# Designing a minibinder for a DUF86 domain-containing protein

How do you cover an oily patch of protein when it is surrounded by charges of both signs? That is the problem posed by our target, a bacterial DUF86 domain-containing protein. Its largely helical site sets leucines and alanines among glutamates, arginines and a lysine.

Here is the target: MVPLGIDREKIALQLERLEEYLKELEDIKERFKKGEEDKALLPAVERLLQITTEECLNIGSHLIAGLGLKRADTYKEVFVRLKDAGIISGKLGTVMEEFASFRNRLVHLYYEVSRKEIISKLEETGFLREFAQQILAYLEKNQT

And here is our starting binder, 64 residues long: MDKFLIRFARIIIFFFSSPEANPEVVASFLKKLIESLEKSPNDGLKEYLRELRKILRKILKKQQ

Predicted starting complex, target first:
Amino acid sequence: MVPLGIDREKIALQLERLEEYLKELEDIKERFKKGEEDKALLPAVERLLQITTEECLNIGSHLIAGLGLKRADTYKEVFVRLKDAGIISGKLGTVMEEFASFRNRLVHLYYEVSRKEIISKLEETGFLREFAQQILAYLEKNQT
Amino acid sequence: MDKFLIRFARIIIFFFSSPEANPEVVASFLKKLIESLEKSPNDGLKEYLRELRKILRKILKKQQ
Repeated sequence: MVPLGIDREKIALQLERLEEYLKELEDIKERFKKGEEDKALLPAVERLLQITTEECLNIGSHLIAGLGLKRADTYKEVFVRLKDAGIISGKLGTVMEEFASFRNRLVHLYYEVSRKEIISKLEETGFLREFAQQILAYLEKNQT
Repeated sequence: MDKFLIRFARIIIFFFSSPEANPEVVASFLKKLIESLEKSPNDGLKEYLRELRKILRKILKKQQ
């Protein structure tokens, strides 16, 4: 099911955590569409966006190490390496780099992240599902 | 029974329940997974196999 350098149990756990976080994000996204926007939910959205992006980074780092790809020294470089290796598409790689930048701003520049930016990024979480799809497709194609 | 295959089938059903970026690769992936699960039949897999076949049929229909 997976390439030889990839830990089966670890990658499954990482994907299950991503699933859990995406379920929560998508639930809040649906509530906002129904007009149930509540500013008390924004800290939860911020937290979920941060940890969901971090899980994507963990998956990417796992593949980089397990496949022997060039080391990434920054979060954005993780997705650059995946893109250059053909594991994810160029468009998805660019979007994931933007998620990494956004995560860094949440952690280091918290007061500069507006409510509008958080909601805008919540609208883009479909790309996080696509990331998992492309990772899974790659793992199947390159299994040993 | 292989718990790992059931675990991955569930993960795949969740992530592939919405639009796909590369349907040809996804179809090849699902075909191989379904064949593997059919070779090791388990009553607990019946509903997962039904869902995986449903997803595969939707993808193959779009390719035409």

Every structure and outcome we discuss is a computed prediction, not a measurement, and real binding may differ.

The binder's first helix lays Ile11, Phe14 and Phe15 over the target's leucines, while its second contributes Phe29. Each mutant changes the binder and is compared with the current lead, our best design so far.

## R10E and F14Y

In the first helix, Arg10 forms salt bridges with target Glu16 and Glu19, and Phe14 rests against target Glu19, Leu22, Lys23 and Arg129. Mutating both is expected to hurt. The mutant cannot be placed reliably, so we have no new contacts to read. A glutamate facing two glutamates is a plausible cause, though the tyrosine may contribute.

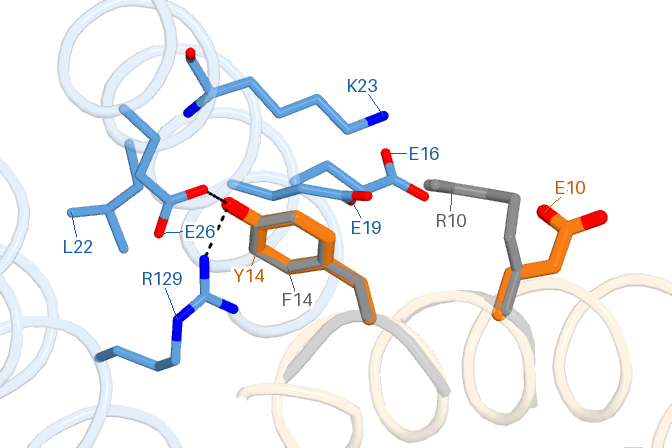
R10E and F14Y near target Glu16, Glu19 and Leu22, with old side chains gray, new ones orange and target residues blue. Only one of the repeated predictions is pictured each time, with dashes for its possible hydrogen bonds; a bond that most other predictions lack is treated as absent in the text.

## S18K and E20V

Now look at the binder's loop, where Ser18 grazes target Arg129 and Gln133, and Glu20 grazes that same glutamine. This pair is expected to help greatly, and it becomes the current lead. Lys18 makes a salt bridge with target Glu26, despite lying against the like-charged Arg129, and Val20 settles onto target Gln133. Either the charge pairing or the added packing could explain the gain.

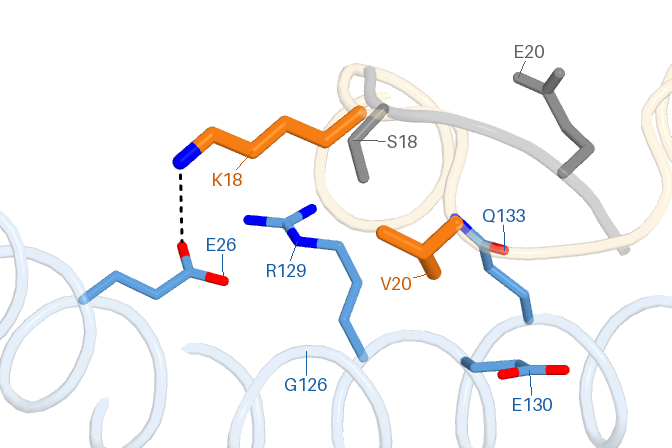
S18K and E20V with target Glu26, Arg129 and Gln133.

## P19D and K32S

Pro19, in the same loop, only brushes target Gln133, and Lys32 in the second helix has no lasting partner. We can expect these mutations to help, so both are carried forward. Asp19 forms a salt bridge with target Arg129 and a backbone hydrogen bond to Gln133, although target Glu26 is close by. The loop now seems to answer the target's charge pair with one of its own. Ser32 makes no steady contact here, but we cannot rule out its contribution.

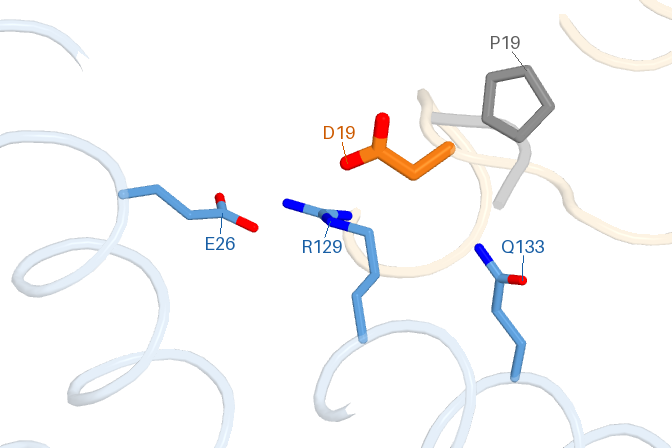
P19D with target Glu26, Arg129 and Gln133.

## I11V and I12T

Back in the first helix, Ile11 contacts target Ala12, Leu15, Glu16 and Leu136, and Ile12 also leans on Leu136. Trimming both is expected to hurt. Val11 loses target Ala12, and Thr12 hardly reaches target Leu136. Thinner hydrophobic cover may be the cost, though we cannot assign it to either mutation.

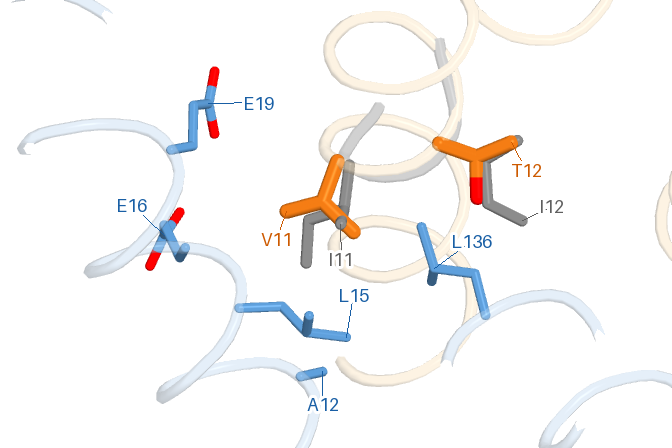
I11V and I12T with target Ala12, Leu15 and Leu136.

## K18E and F29A

The loop's Lys18 pairs with target Glu26, while Phe29 in the second helix covers target Leu136, Ala137 and Glu140. Together, the mutations are expected to hurt badly. Glu18 still touches target Arg129 but has no salt bridge, and Ala29 keeps only target Glu140. Lost charge pairing and lost packing could both matter.

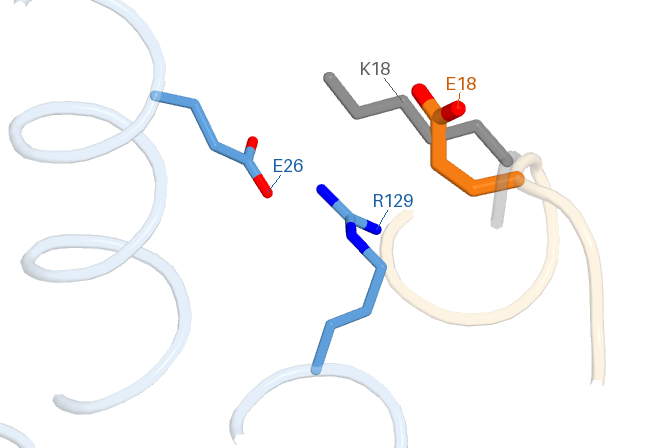
K18E with target Glu26 and Arg129.

## F15Y and L33G

The first helix's Phe15 nestles among target Leu15, Leu18, Leu22, Ala132 and Leu136, and the second helix's Leu33 touches target Met1. This change is expected to hurt severely. Tyr15 keeps that packing and hydrogen bonds to the target backbone at Leu15 and Glu19, while Gly33 merely skims target Glu140. Perhaps burying a hydroxyl costs more than those bonds repay, or glycine loosens the helix.

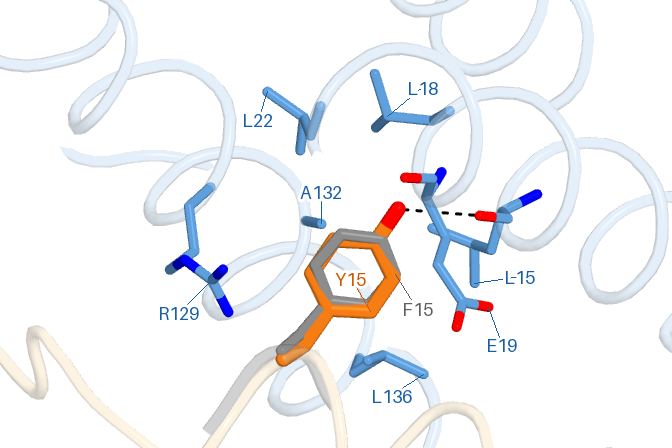
F15Y among target Leu15, Leu18, Leu22 and Leu136.

## F4T and L33V

Phe4, early in the first helix, lies against target Met1, Val2 and Arg8, and Leu33 shares that methionine. Here the smaller side chains are expected to help, and this mutant becomes the current lead. Thr4 meets target Arg8 and Glu9, and Val33 meets target Glu140. Binder Phe8 gains target Ile11 and Ala12, although binder Ile11 loses some packing and Arg7 loses its bridge to target Glu9. The benefit may come from a reseating of the helices.

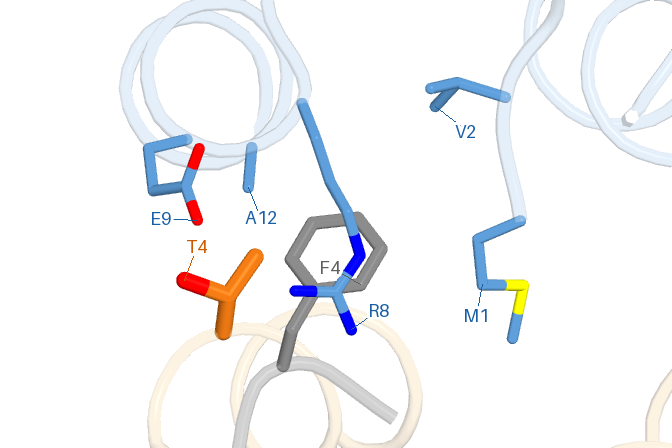
F4T with target Met1, Val2, Arg8 and Glu9.

## I11V and F29L

Binder Ile11 now touches target Leu15 and Glu16, and Phe29 still spans target Leu136, Ala137 and Glu140. Shrinking the two is expected to hurt. Val11 keeps its partners and adds target Glu19, but Leu29 loses target Ala137, and Asp19 loses its bridge to target Arg129. Leucine may be a poor substitute for the broad ring.

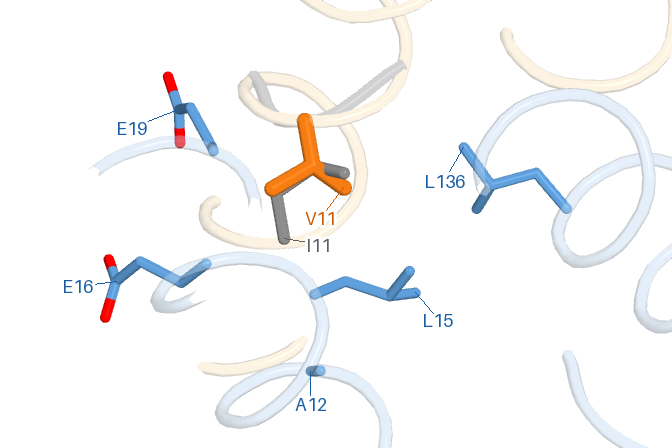
I11V with target Leu15, Glu16 and Glu19.

## F29L and S36R

This mutant pairs the same replacement of Phe29 with a mutation further along the second helix, where Ser36 scarcely reaches target Glu140 and Gln143. It is expected to hurt a great deal. Leu29 lets go of target Leu136. Arg36 gains a salt bridge to target Glu140 and a hydrogen bond to Gln143, but approaches target Arg8. The new bonds apparently cannot offset the missing ring, the repulsion, or both.

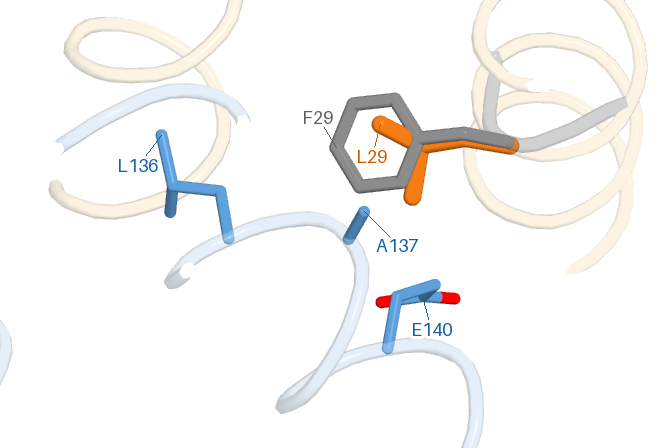
F29L with target Leu136, Ala137 and Glu140.

## I11V and V25L

Binder Ile11 sits on target Leu15 and Glu16, whereas Val25 in the second helix has no stable contact. These mutations are expected to make little difference, and the current lead stands. Val11 again adds target Glu19, and Leu25 finds no partner. Valine seems tolerable here, which casts suspicion on its earlier companions.

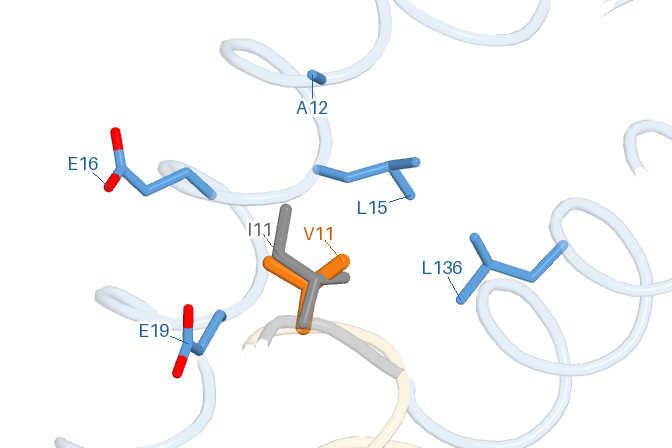
I11V beside target Leu15, Glu16 and Glu19.

## D2L and L5F

Near the binder's amino terminus, Asp2 forms a salt bridge with target Arg8, and Leu5 lightly touches target Met1 and Arg8. We expect this pair to hurt. Neither new side chain holds a contact, and binder Phe8 loses target Met1 and Val2. The mutant seems to surrender a charge pair for hydrophobic groups it cannot use.

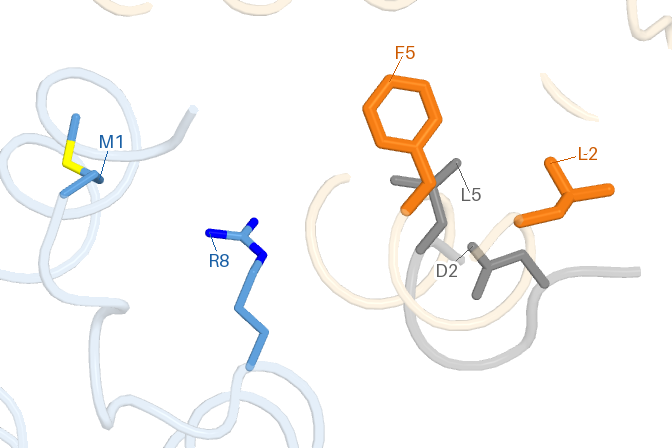
D2L and L5F with target Met1 and Arg8.

## T4V and K18F

Thr4 lies against target Arg8 and Glu9, and Lys18 bridges to target Glu26. Making both hydrophobic is expected to hurt sharply. Val4 keeps the same neighbours, while Phe18 rests on target Arg129 with no salt bridge. Binder Asp2 also loses its bridge to target Arg8. As with K18E, losing the positive charge is a likely contributor.

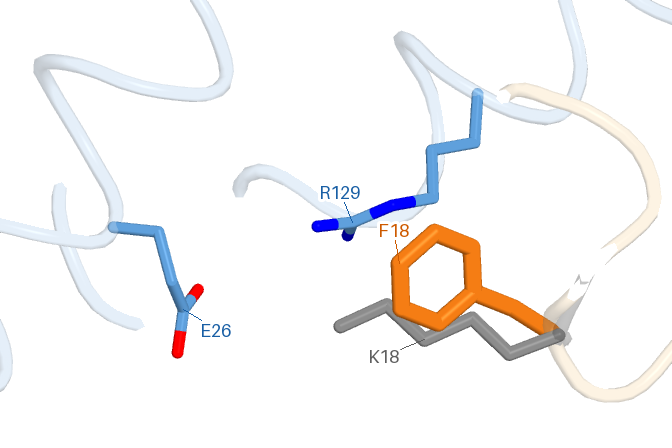
K18F with target Glu26 and Arg129.

## I12T and S36R

Ile12 leans on target Leu136, and Ser36 sits at the fringe of target Glu140 and Gln143. The result is expected to be about neutral, so neither mutation is kept. Thr12 largely withdraws from the leucine, while Arg36 pairs with target Glu140, again near Arg8. Gains and losses may cancel, and evidently neither mutation is always damaging.

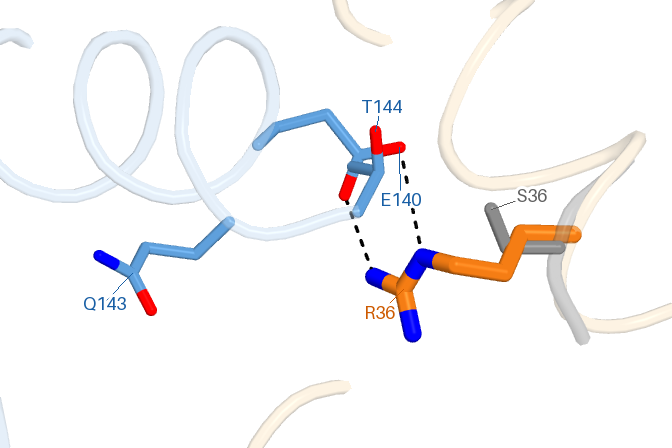
S36R with target Glu140 and Gln143.

## I11V and L37V

We return to binder Ile11, against target Leu15 and Glu16, along with Leu37, a second-helix residue without a steady partner. The pair is expected neither to help nor to hurt, and the current lead stays. Val11 adds target Glu19 and Leu136, and Val37 remains unengaged. A smaller branched side chain again appears adequate at position 11.

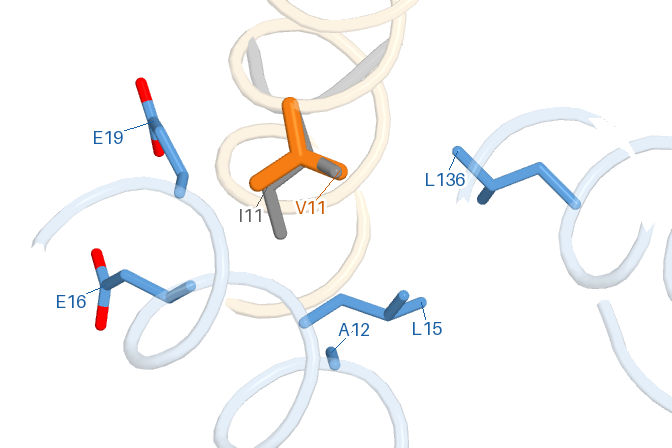
I11V with target Leu15, Glu16, Glu19 and Leu136.

## R7I and D19Y

Arg7 in the first helix lies along target Ala12 and Leu13 and pairs with Glu16, while the loop's Asp19 pairs with target Arg129. Replacing them is expected to hurt heavily. No trustworthy placement emerges, so we can only infer that removing charge pairs from both helix and loop is too costly.

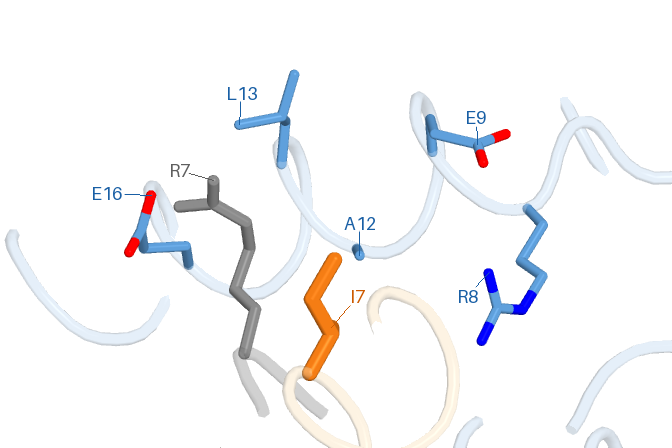
R7I, laid onto the earlier design's pose, with target Ala12, Leu13 and Glu16.

## F16Q and F29W

Phe16 ends the first helix against target Gln133 and Leu136, and Phe29 covers target Leu136, Ala137 and Glu140. This combination is expected to hurt greatly. Gln16 holds no contact, Trp29 touches target Met1 and Glu140, and Lys18 loses its bridge to target Glu26. Both mutated positions, and binder Ile12, leave target Leu136, which may explain much of the damage.

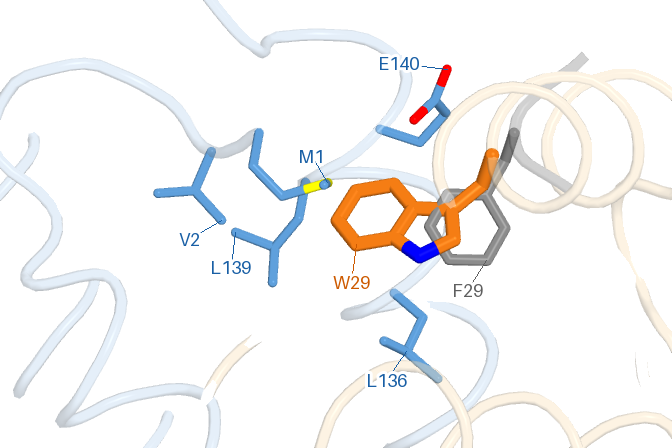
F29W, with the old binder laid onto the new pose, near target Met1, Leu136 and Glu140.

## D2T and S32L

Asp2 pairs with target Arg8, and in the current lead Ser32 hydrogen bonds to target Glu140. The two mutations are expected to hurt. Thr2 has no lasting partner, and Leu32 only grazes the glutamate. Giving up these polar links at the rim is the likely reason.

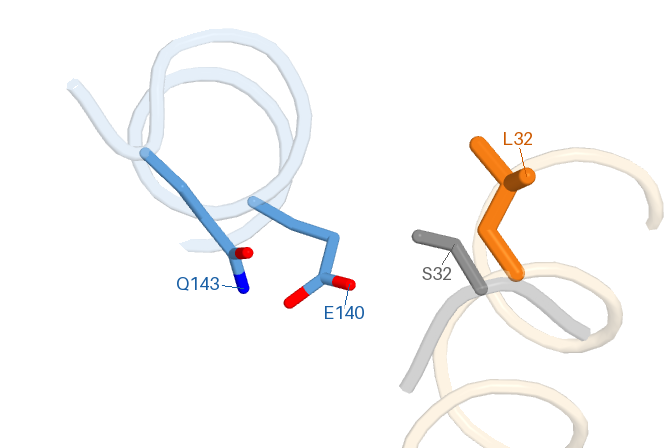
S32L with target Glu140 and Gln143.

## I11H and S17W

Binder Ile11 contacts target Leu15 and Glu16, and the loop's Ser17 just brushes target Arg129. Introducing rings at both positions is expected to hurt badly. The mutant has no dependable pose, so contacts cannot tell us why. Histidine may be too polar for its seat, or tryptophan too bulky for the loop.

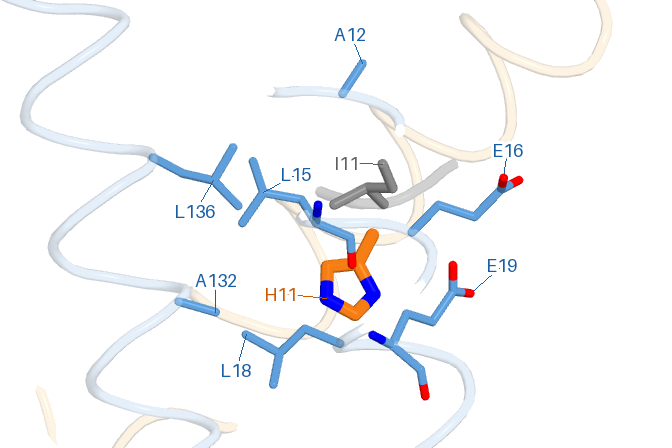
I11H, laid onto the earlier design's pose, with target Leu15, Glu16 and Leu136.

## What this target wants

The best design overall carries F4T, S18K, P19D, E20V, K32S and L33V. It is predicted to be far better than the start, with a confidently modelled interface.

Here is its sequence: MDKTLIRFARIIIFFFSKDVANPEVVASFLKSVIESLEKSPNDGLKEYLRELRKILRKILKKQQ

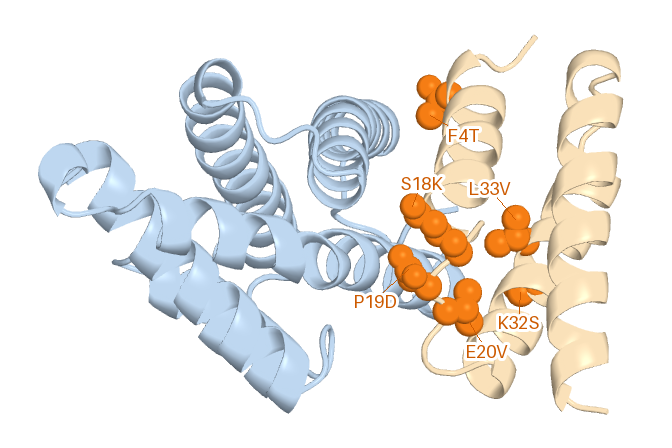
The final complex, with the target pale blue, the binder pale orange and side chains that differ from the start as orange spheres.

So what should we take away? Because the mutations come in pairs, lessons about single positions are inferences. The predictions favor a hydrophobic centre, with binder Phe14 and Phe15 over target Leu22, and binder Phe8, Ile12, Phe15, Phe16 and Phe29 around target Leu136. Binder position 11 suits isoleucine or valine.

Around that centre, they favor matched charges, with binder Asp2 facing target Arg8, Arg7 facing target Glu16, and Arg10 facing target Glu16 and Glu19. In the loop, Lys18 and Asp19 answer target Glu26 and Arg129. The binder's small Thr4, Ser32 and Val33 fit the rim.

The predictions argue against reversing or removing those charges, replacing the central phenylalanines, and possibly putting glycine in the second helix. What they favor is a binder that keeps the leucines covered and gives the surrounding charges partners of opposite sign.